# A nanobody along the strand edge of toluene monooxygenase

A valine on an exposed strand marks this site on toluene monooxygenase from a SAR202 cluster bacterium. It offers a binder both a backbone to pair with and a hydrophobic side chain to cover.

The target sequence is: MADFPLAVLLQGDYGYKVVVVDDQDTMANVILKAREQLEGVLVKKAPKDTEFKIRVQGEEEMLPENLTVKAAKFKELESVQILRVNSS

The starting nanobody, numbered sequentially along its chain, is: QVQLQESGGGLVQAGDSLRLSCAASGRTFSLYSMGWFRQAPGKEREFVAASEFFGDPPDSVKGRFTISRNNAKNTVYLQMNSLKPEDTAVYYCVALVPILKPGLPPGVYSIYWGQGTQVTVSS

Co-folded model of the target and the binder:
């Protein structure tokens, strides 16, 4: 387990913020950590049931929830977007 | 807003040493987490050294490159020893600047990059 810095854009934020996660964190864990640190102060809290997905900046495909940071082979300070899934 | 300016790059021969400097703006430099990355032509940007948050340096630079800082001068350094042609790259300074707001949990940073300084190592 090792600290891993990610550049995160949580939907609703003005720009990317660096959040330090663990290289064993899954994408689901990364989303939760980012929301816990950013919602309520920097980003308005999403409704309770809101589902989020995560992707690398510049790519359209969302990453699987159970993929780890290590398995994703992110570069240090990789830019990722955490976006609400349309609930229609 | 933080500005970073690297200096000290240039052309050197294999085996030489070189020290890069990065001057940062801002009143809270002692709180910044500073690091160095490099990018060779046609390659992805590569982590080189940092004061914290990053893992071990890559094997390609292990034992040869050392980060240090002088908080009174708002400056971070990269000492590069036993340089090899494979070290040829643009070297970038990075600063992770803590965001300090009431109600915000610690551990969130803004990121700033310098413009880069070219290091060329001839064989």

All structures and outcomes here come from computation rather than experiment. Target residues are always identified as such, and the rest belong to the binder.

The valine is target V18. At the start, Y109 in CDR3 pairs with its backbone, while L96 and I111 lie against it. In CDR2, F53 meets target V20 and F54 covers target P5, E76 and L77. Framework residues F37, F47 and W113 gather around target E76 and L77.

## Between the strand and the CDR2 patch

Is L96M with I111W bad news for binding? Yes, it is predicted to be very bad news, and the starting design remains the running best. Both original CDR3 residues rest on target V18, with I111 also reaching target L77. The variant has no reliable placement. Tryptophan may be too bulky here, though the methionine could share the blame.

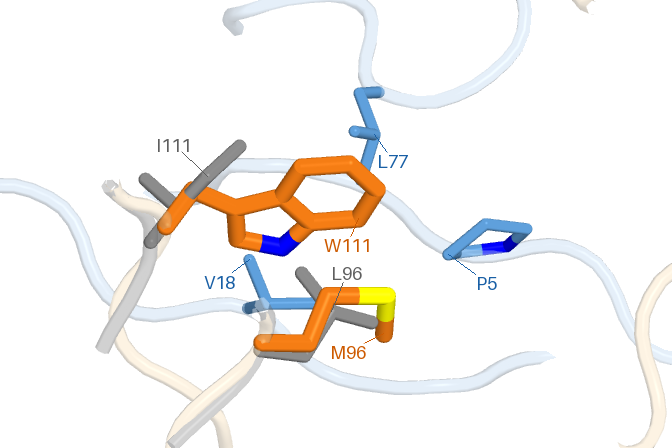
I111W and L96M are overlaid on the earlier pose near target P5, V18 and L77, with old side chains gray, new ones orange and target residues blue. Throughout, dashed lines are the polar contacts of just the one model drawn; the discussion ignores those that don't recur across predictions.

Does F54L with P105Y weaken binding? No, it is predicted to strengthen it, and both substitutions enter the running best. Leucine keeps only target L77 among the ring's partners, and position 105 in CDR3 goes from grazing target E36 and Q37 to no lasting contact. Elsewhere, F53 gains target P5 and the G55 backbone hydrogen-bonds to target E76, while I111 and W113 lose target L77. CDR2 may be settling more comfortably, but neither substitution is isolated.

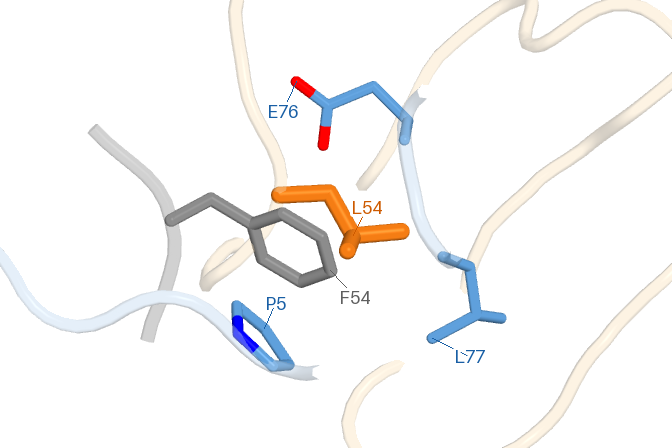
F54L is shown with target P5, E76 and L77.

If the G55T design were built, would it beat the running best at binding? Probably not; it is predicted to fall far short. Glycine's backbone bonds to target E76, whereas the threonine design cannot be docked with confidence. With these neighbors, CDR2 may need glycine's small size or backbone freedom.

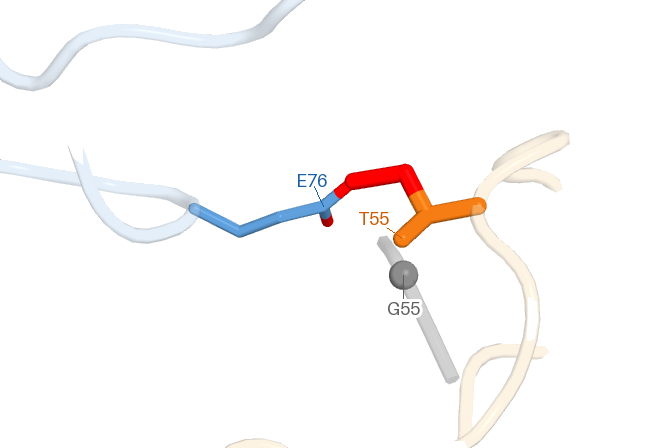
G55T is shown with target E76.

How does a design with F53E, V108S and I111L compare with the running best in affinity? Its predicted affinity falls far short. F53 covers target P5 and V20, V108 in CDR3 meets target Q37 and L38, and I111 touches target V18. No dependable complex emerges afterward. Placing polar groups against hydrophobic surface is a plausible cause, although the individual effects are unknown.

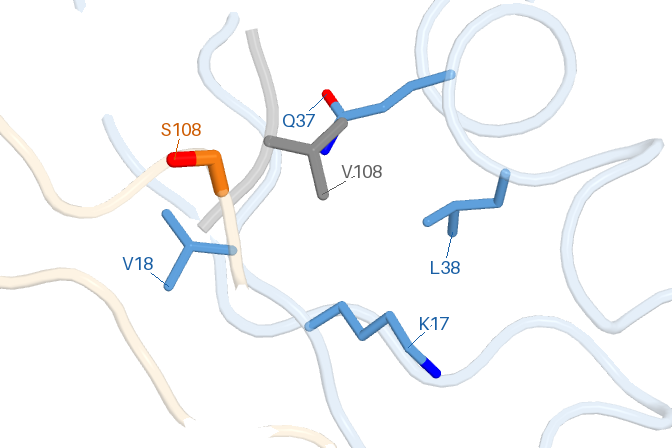
V108S is shown with target K17, V18, Q37 and L38.

Does a design with L54Y and Y109P gain or lose affinity? It is predicted to lose a great deal, and its placement becomes uncertain. L54 rests on target L77, while Y109 lies over target V18 and V20 and pairs with the former's backbone. Proline lacks an amide hydrogen and fits strands poorly, so it may break that pairing. Tyrosine at 54 could also contribute.

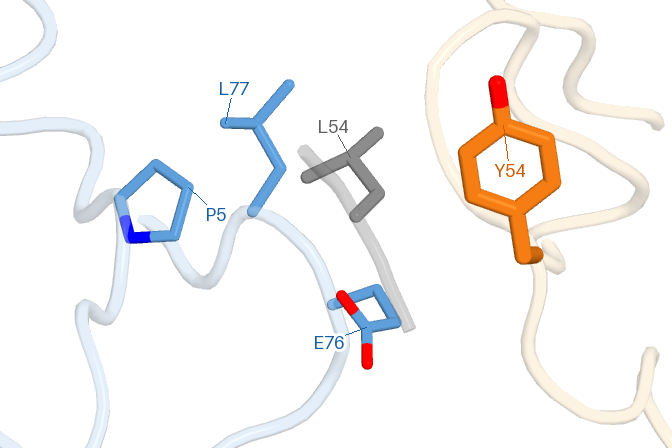
L54Y is overlaid on the earlier pose near target P5, E76 and L77.

## The strand edge and its neighbors

Does G107L with V108Q disrupt association with the target? Yes, severe disruption is predicted. G107 in CDR3 skims target V18, V19, V20 and Q37, and V108 leans on the helix at target Q37 and L38. The variant finds no convincing fit, perhaps because two longer side chains crowd the space between strand and helix.

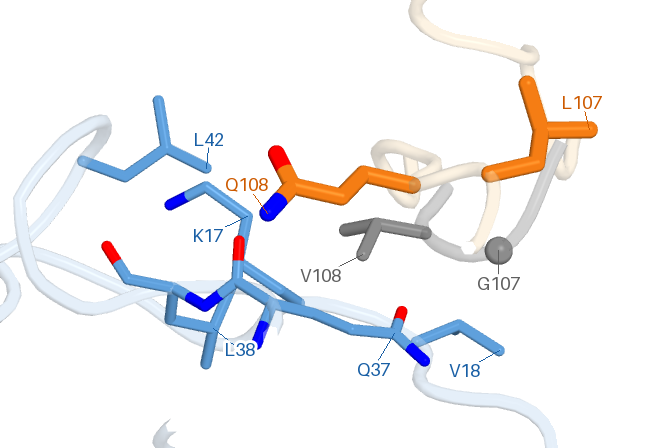
G107L and V108Q are overlaid on the earlier pose near target K17, V18, Q37, L38 and L42.

Is F53L bad news for binding? No, it is predicted to be good news, and it joins the running best. Phenylalanine touches target P5 and V20, while leucine keeps only the proline. A smaller hydrophobic side chain may fit more easily, but the contacts alone do not explain the gain.

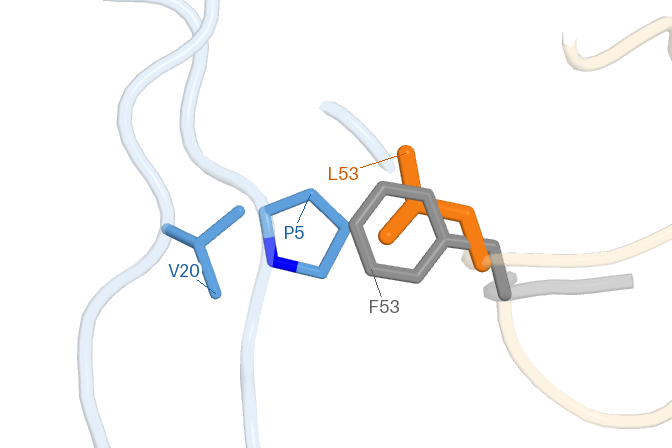
F53L is shown with target P5 and V20.

Does L104H with G107F weaken binding? Yes, it is predicted to, so neither is kept. Position 104 in CDR3 trades light contact with target Q37 and V41 for light contact with target E36 and Q37. Position 107, which only brushes the strand as glycine, gains a backbone hydrogen bond with target V20. That bond apparently cannot offset the cost of the added ring, the histidine or both.

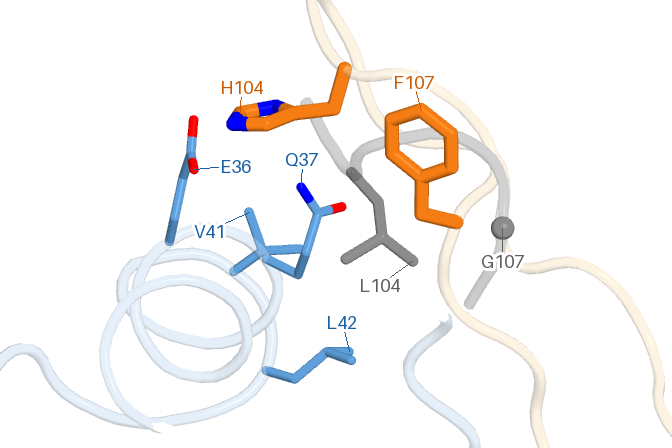
G107F and L104H are shown with target E36, Q37, V41 and L42.

If the Y109R design were built, would it beat the running best? Probably not; its predicted binding is far weaker, with no trustworthy placement. Y109 both pairs with and covers target V18. Arginine could make the same backbone bond, which suggests that the side chain matters too: an aromatic ring probably suits this valine-rich strand better than a flexible, charged group.

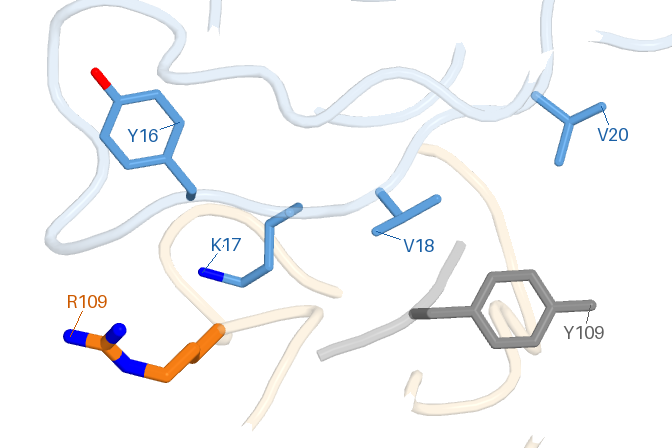
Y109R is overlaid on the earlier pose near target Y16, K17, V18 and V20.

How does a design with G55R and P102V compare with the running best? Its computed affinity falls far short. The binder docks differently, and position 55 exchanges its backbone bond to target E76 for a hydrogen bond to the backbone of target V41. Position 102 in CDR3 holds no stable contact before or after, making arginine the likelier cause, though an unproven one.

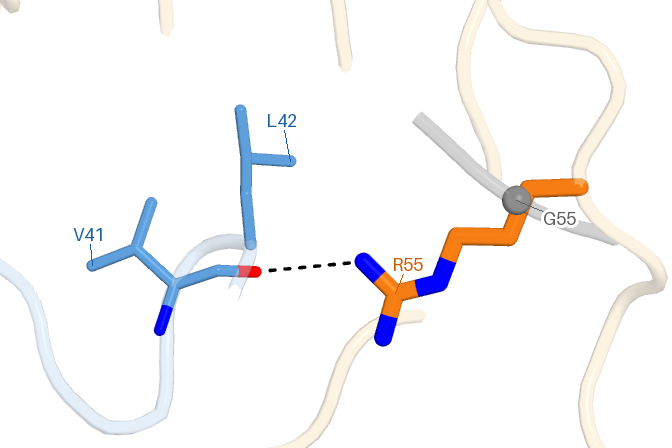
G55R is shown with target V41 and L42, with the old binder overlaid on the new pose.

Does a design with L53I, G55A and I111K gain or lose affinity? It is expected to lose heavily. In the running best, L53 meets target P5, G55 bonds to target E76, and I111 nestles against target A7, Y16 and V18. The variant has no well-defined binding mode. Burying lysine's charge would probably be costly, but the CDR2 substitutions may matter too.

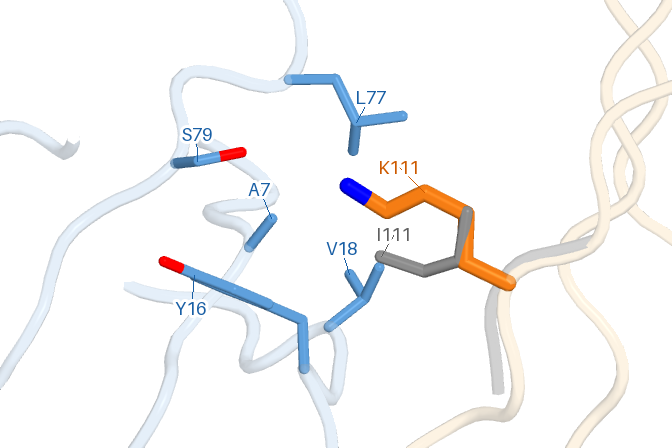
I111K is overlaid on the earlier pose near target A7, Y16, V18, L77 and S79.

Does Y105P with G107N disrupt association? No, it is predicted to promote association, and both carry forward. Restoring proline gives up only a glancing contact with target Q37, while N107 turns loose contact with the strand into a backbone bond with target V20. Longer strand pairing may help, although F107 makes that bond in a poorer design, so the side chain or the accompanying substitution probably matters.

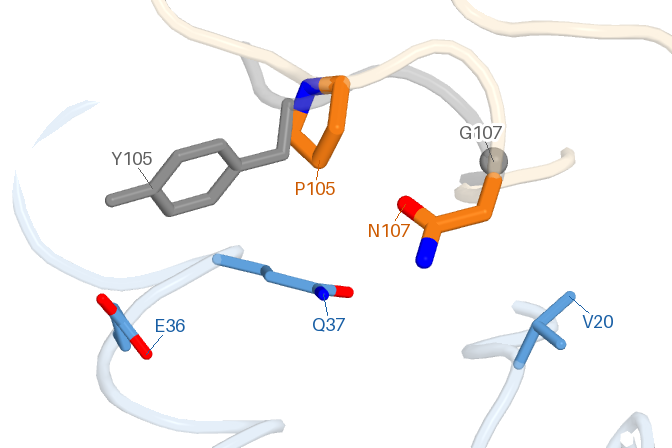
G107N and Y105P are shown with target V20, E36 and Q37.

## The target's N-terminus and helix end

Is L54R bad news for binding? Yes, it is predicted to be very bad news, and the running best stands. Leucine sits against target P5 and L77, and with arginine the binder cannot be placed reliably. A charged group probably suits that hydrophobic patch poorly.

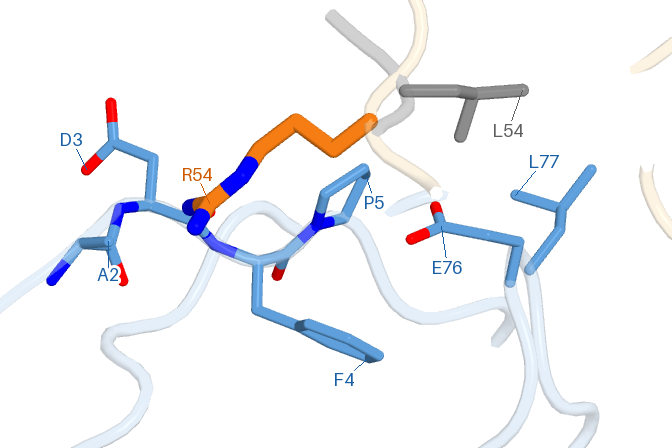
L54R is overlaid on the earlier pose near target A2, D3, F4, P5, E76 and L77.

Do L54R, G55T and S110M together weaken binding? No, they are predicted to strengthen it, and all three enter the running best. The binder shifts. R54 leaves target P5 and L77 to hydrogen-bond through its backbone with target D3, and T55 rests on that aspartate in place of glycine's bond to target E76. In CDR3, M110 lies against target K17, which serine only grazes.

L53 also moves from target P5 to target D3 and V20, and the I99 backbone bonds to target Q37. L96 loses target L77, and Y109 loses its packing against target V18. L54R and G55T each fare badly alone, so their value seems to depend on this new arrangement. The share owed to S110M is unknown.

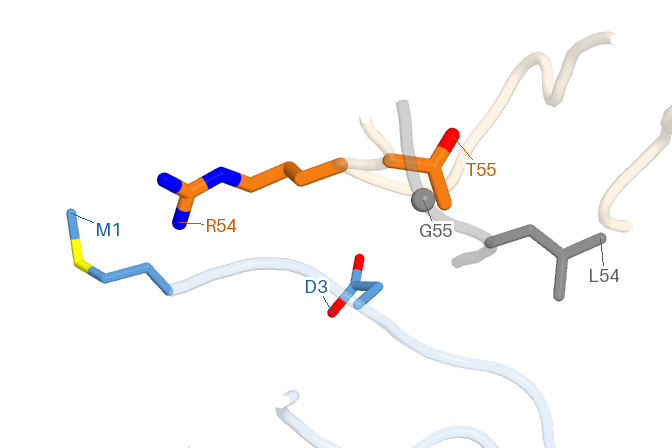
L54R and G55T are shown with target M1 and D3, with the old binder overlaid on the new pose.

If a design with R54F, I99L and K101R were built, would it beat the running best? Probably not; its modelled binding falls far short. The pose shifts, F54 returns to target P5, E76 and L77, and positions 53 to 55 all lose target D3. In CDR3, L99 gives up isoleucine's contacts with target K17, Q37 and L42. K101 bonds to the backbone of target E36 and E39 and lies along target Q37 and V41, whereas arginine merely brushes target Q37. Both loops suffer, so no single substitution takes the blame.

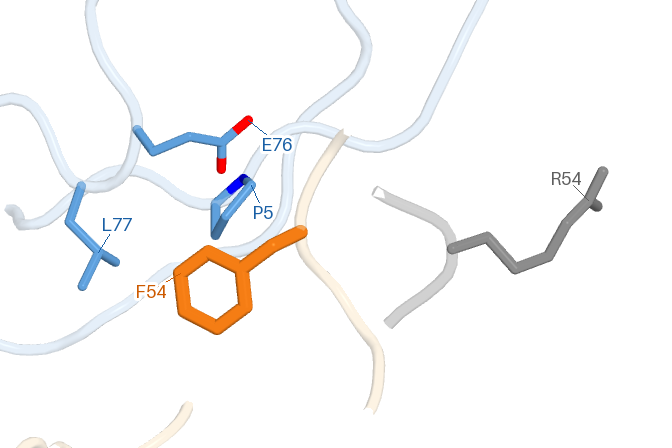
R54F is shown with target P5, E76 and L77, with the old binder overlaid on the new pose.

How does a design with L53N and K101R compare with the running best? Its predicted affinity is far lower. The binder adopts a different pose, N53 loses leucine's hold on target D3 and V20, and R101 leaves the helix end to graze target L77. Lysine's compact charged tip may suit the backbone carbonyls there, but K101R is never tested alone.

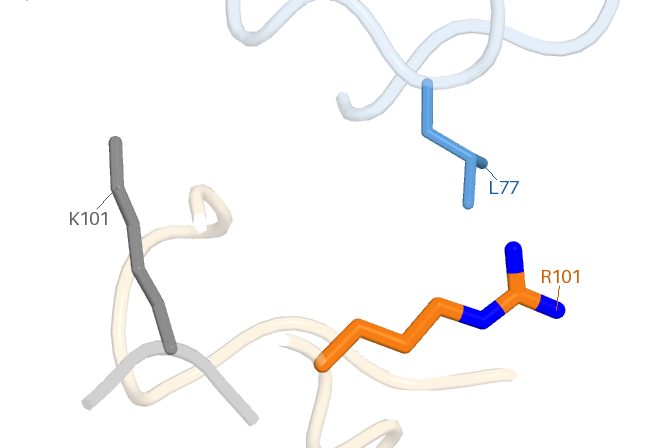
K101R is shown with target L77, with the old binder overlaid on the new pose.

## The whole interface

The best design overall carries F53L, F54R, G55T, G107N and S110M, and is predicted to bind far better than the start, with a confidently modelled interface.

Its sequence is: QVQLQESGGGLVQAGDSLRLSCAASGRTFSLYSMGWFRQAPGKEREFVAASELRTDPPDSVKGRFTISRNNAKNTVYLQMNSLKPEDTAVYYCVALVPILKPGLPPNVYMIYWGQGTQVTVSS

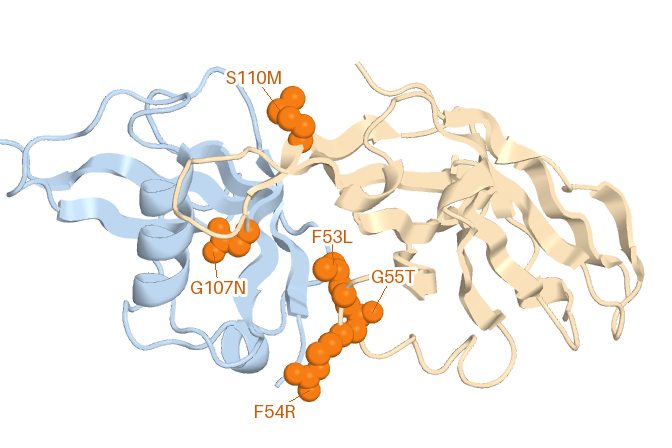
The final complex shows the target in pale blue, the binder in pale orange and the side chains that differ from the start as orange spheres.

The predictions favor a CDR3 that pairs with the target strand, through N107 at target V20 and an aromatic Y109 at target V18. Hydrophobic L96, I99, V108, M110 and I111 surround that pairing, while K101 bonds to the helix end. The framework aromatics cover target E76 and L77, and E44 forms a salt bridge with target K75.

In CDR2, the predictions favor leucine at 53 and treat 54 and 55 as a unit. Leucine and glycine suit the patch at target P5, E76 and L77, while arginine and threonine, accompanied by M110, do better at target D3. The predictions disfavor introducing either of those CDR2 residues alone, or placing arginine at 109. Less certainly, because the substitutions come in groups, they also disfavor proline at 109, arginine at 101, polar residues at 53 or 108, large hydrophobic residues at 107, and bulk or charge at 111.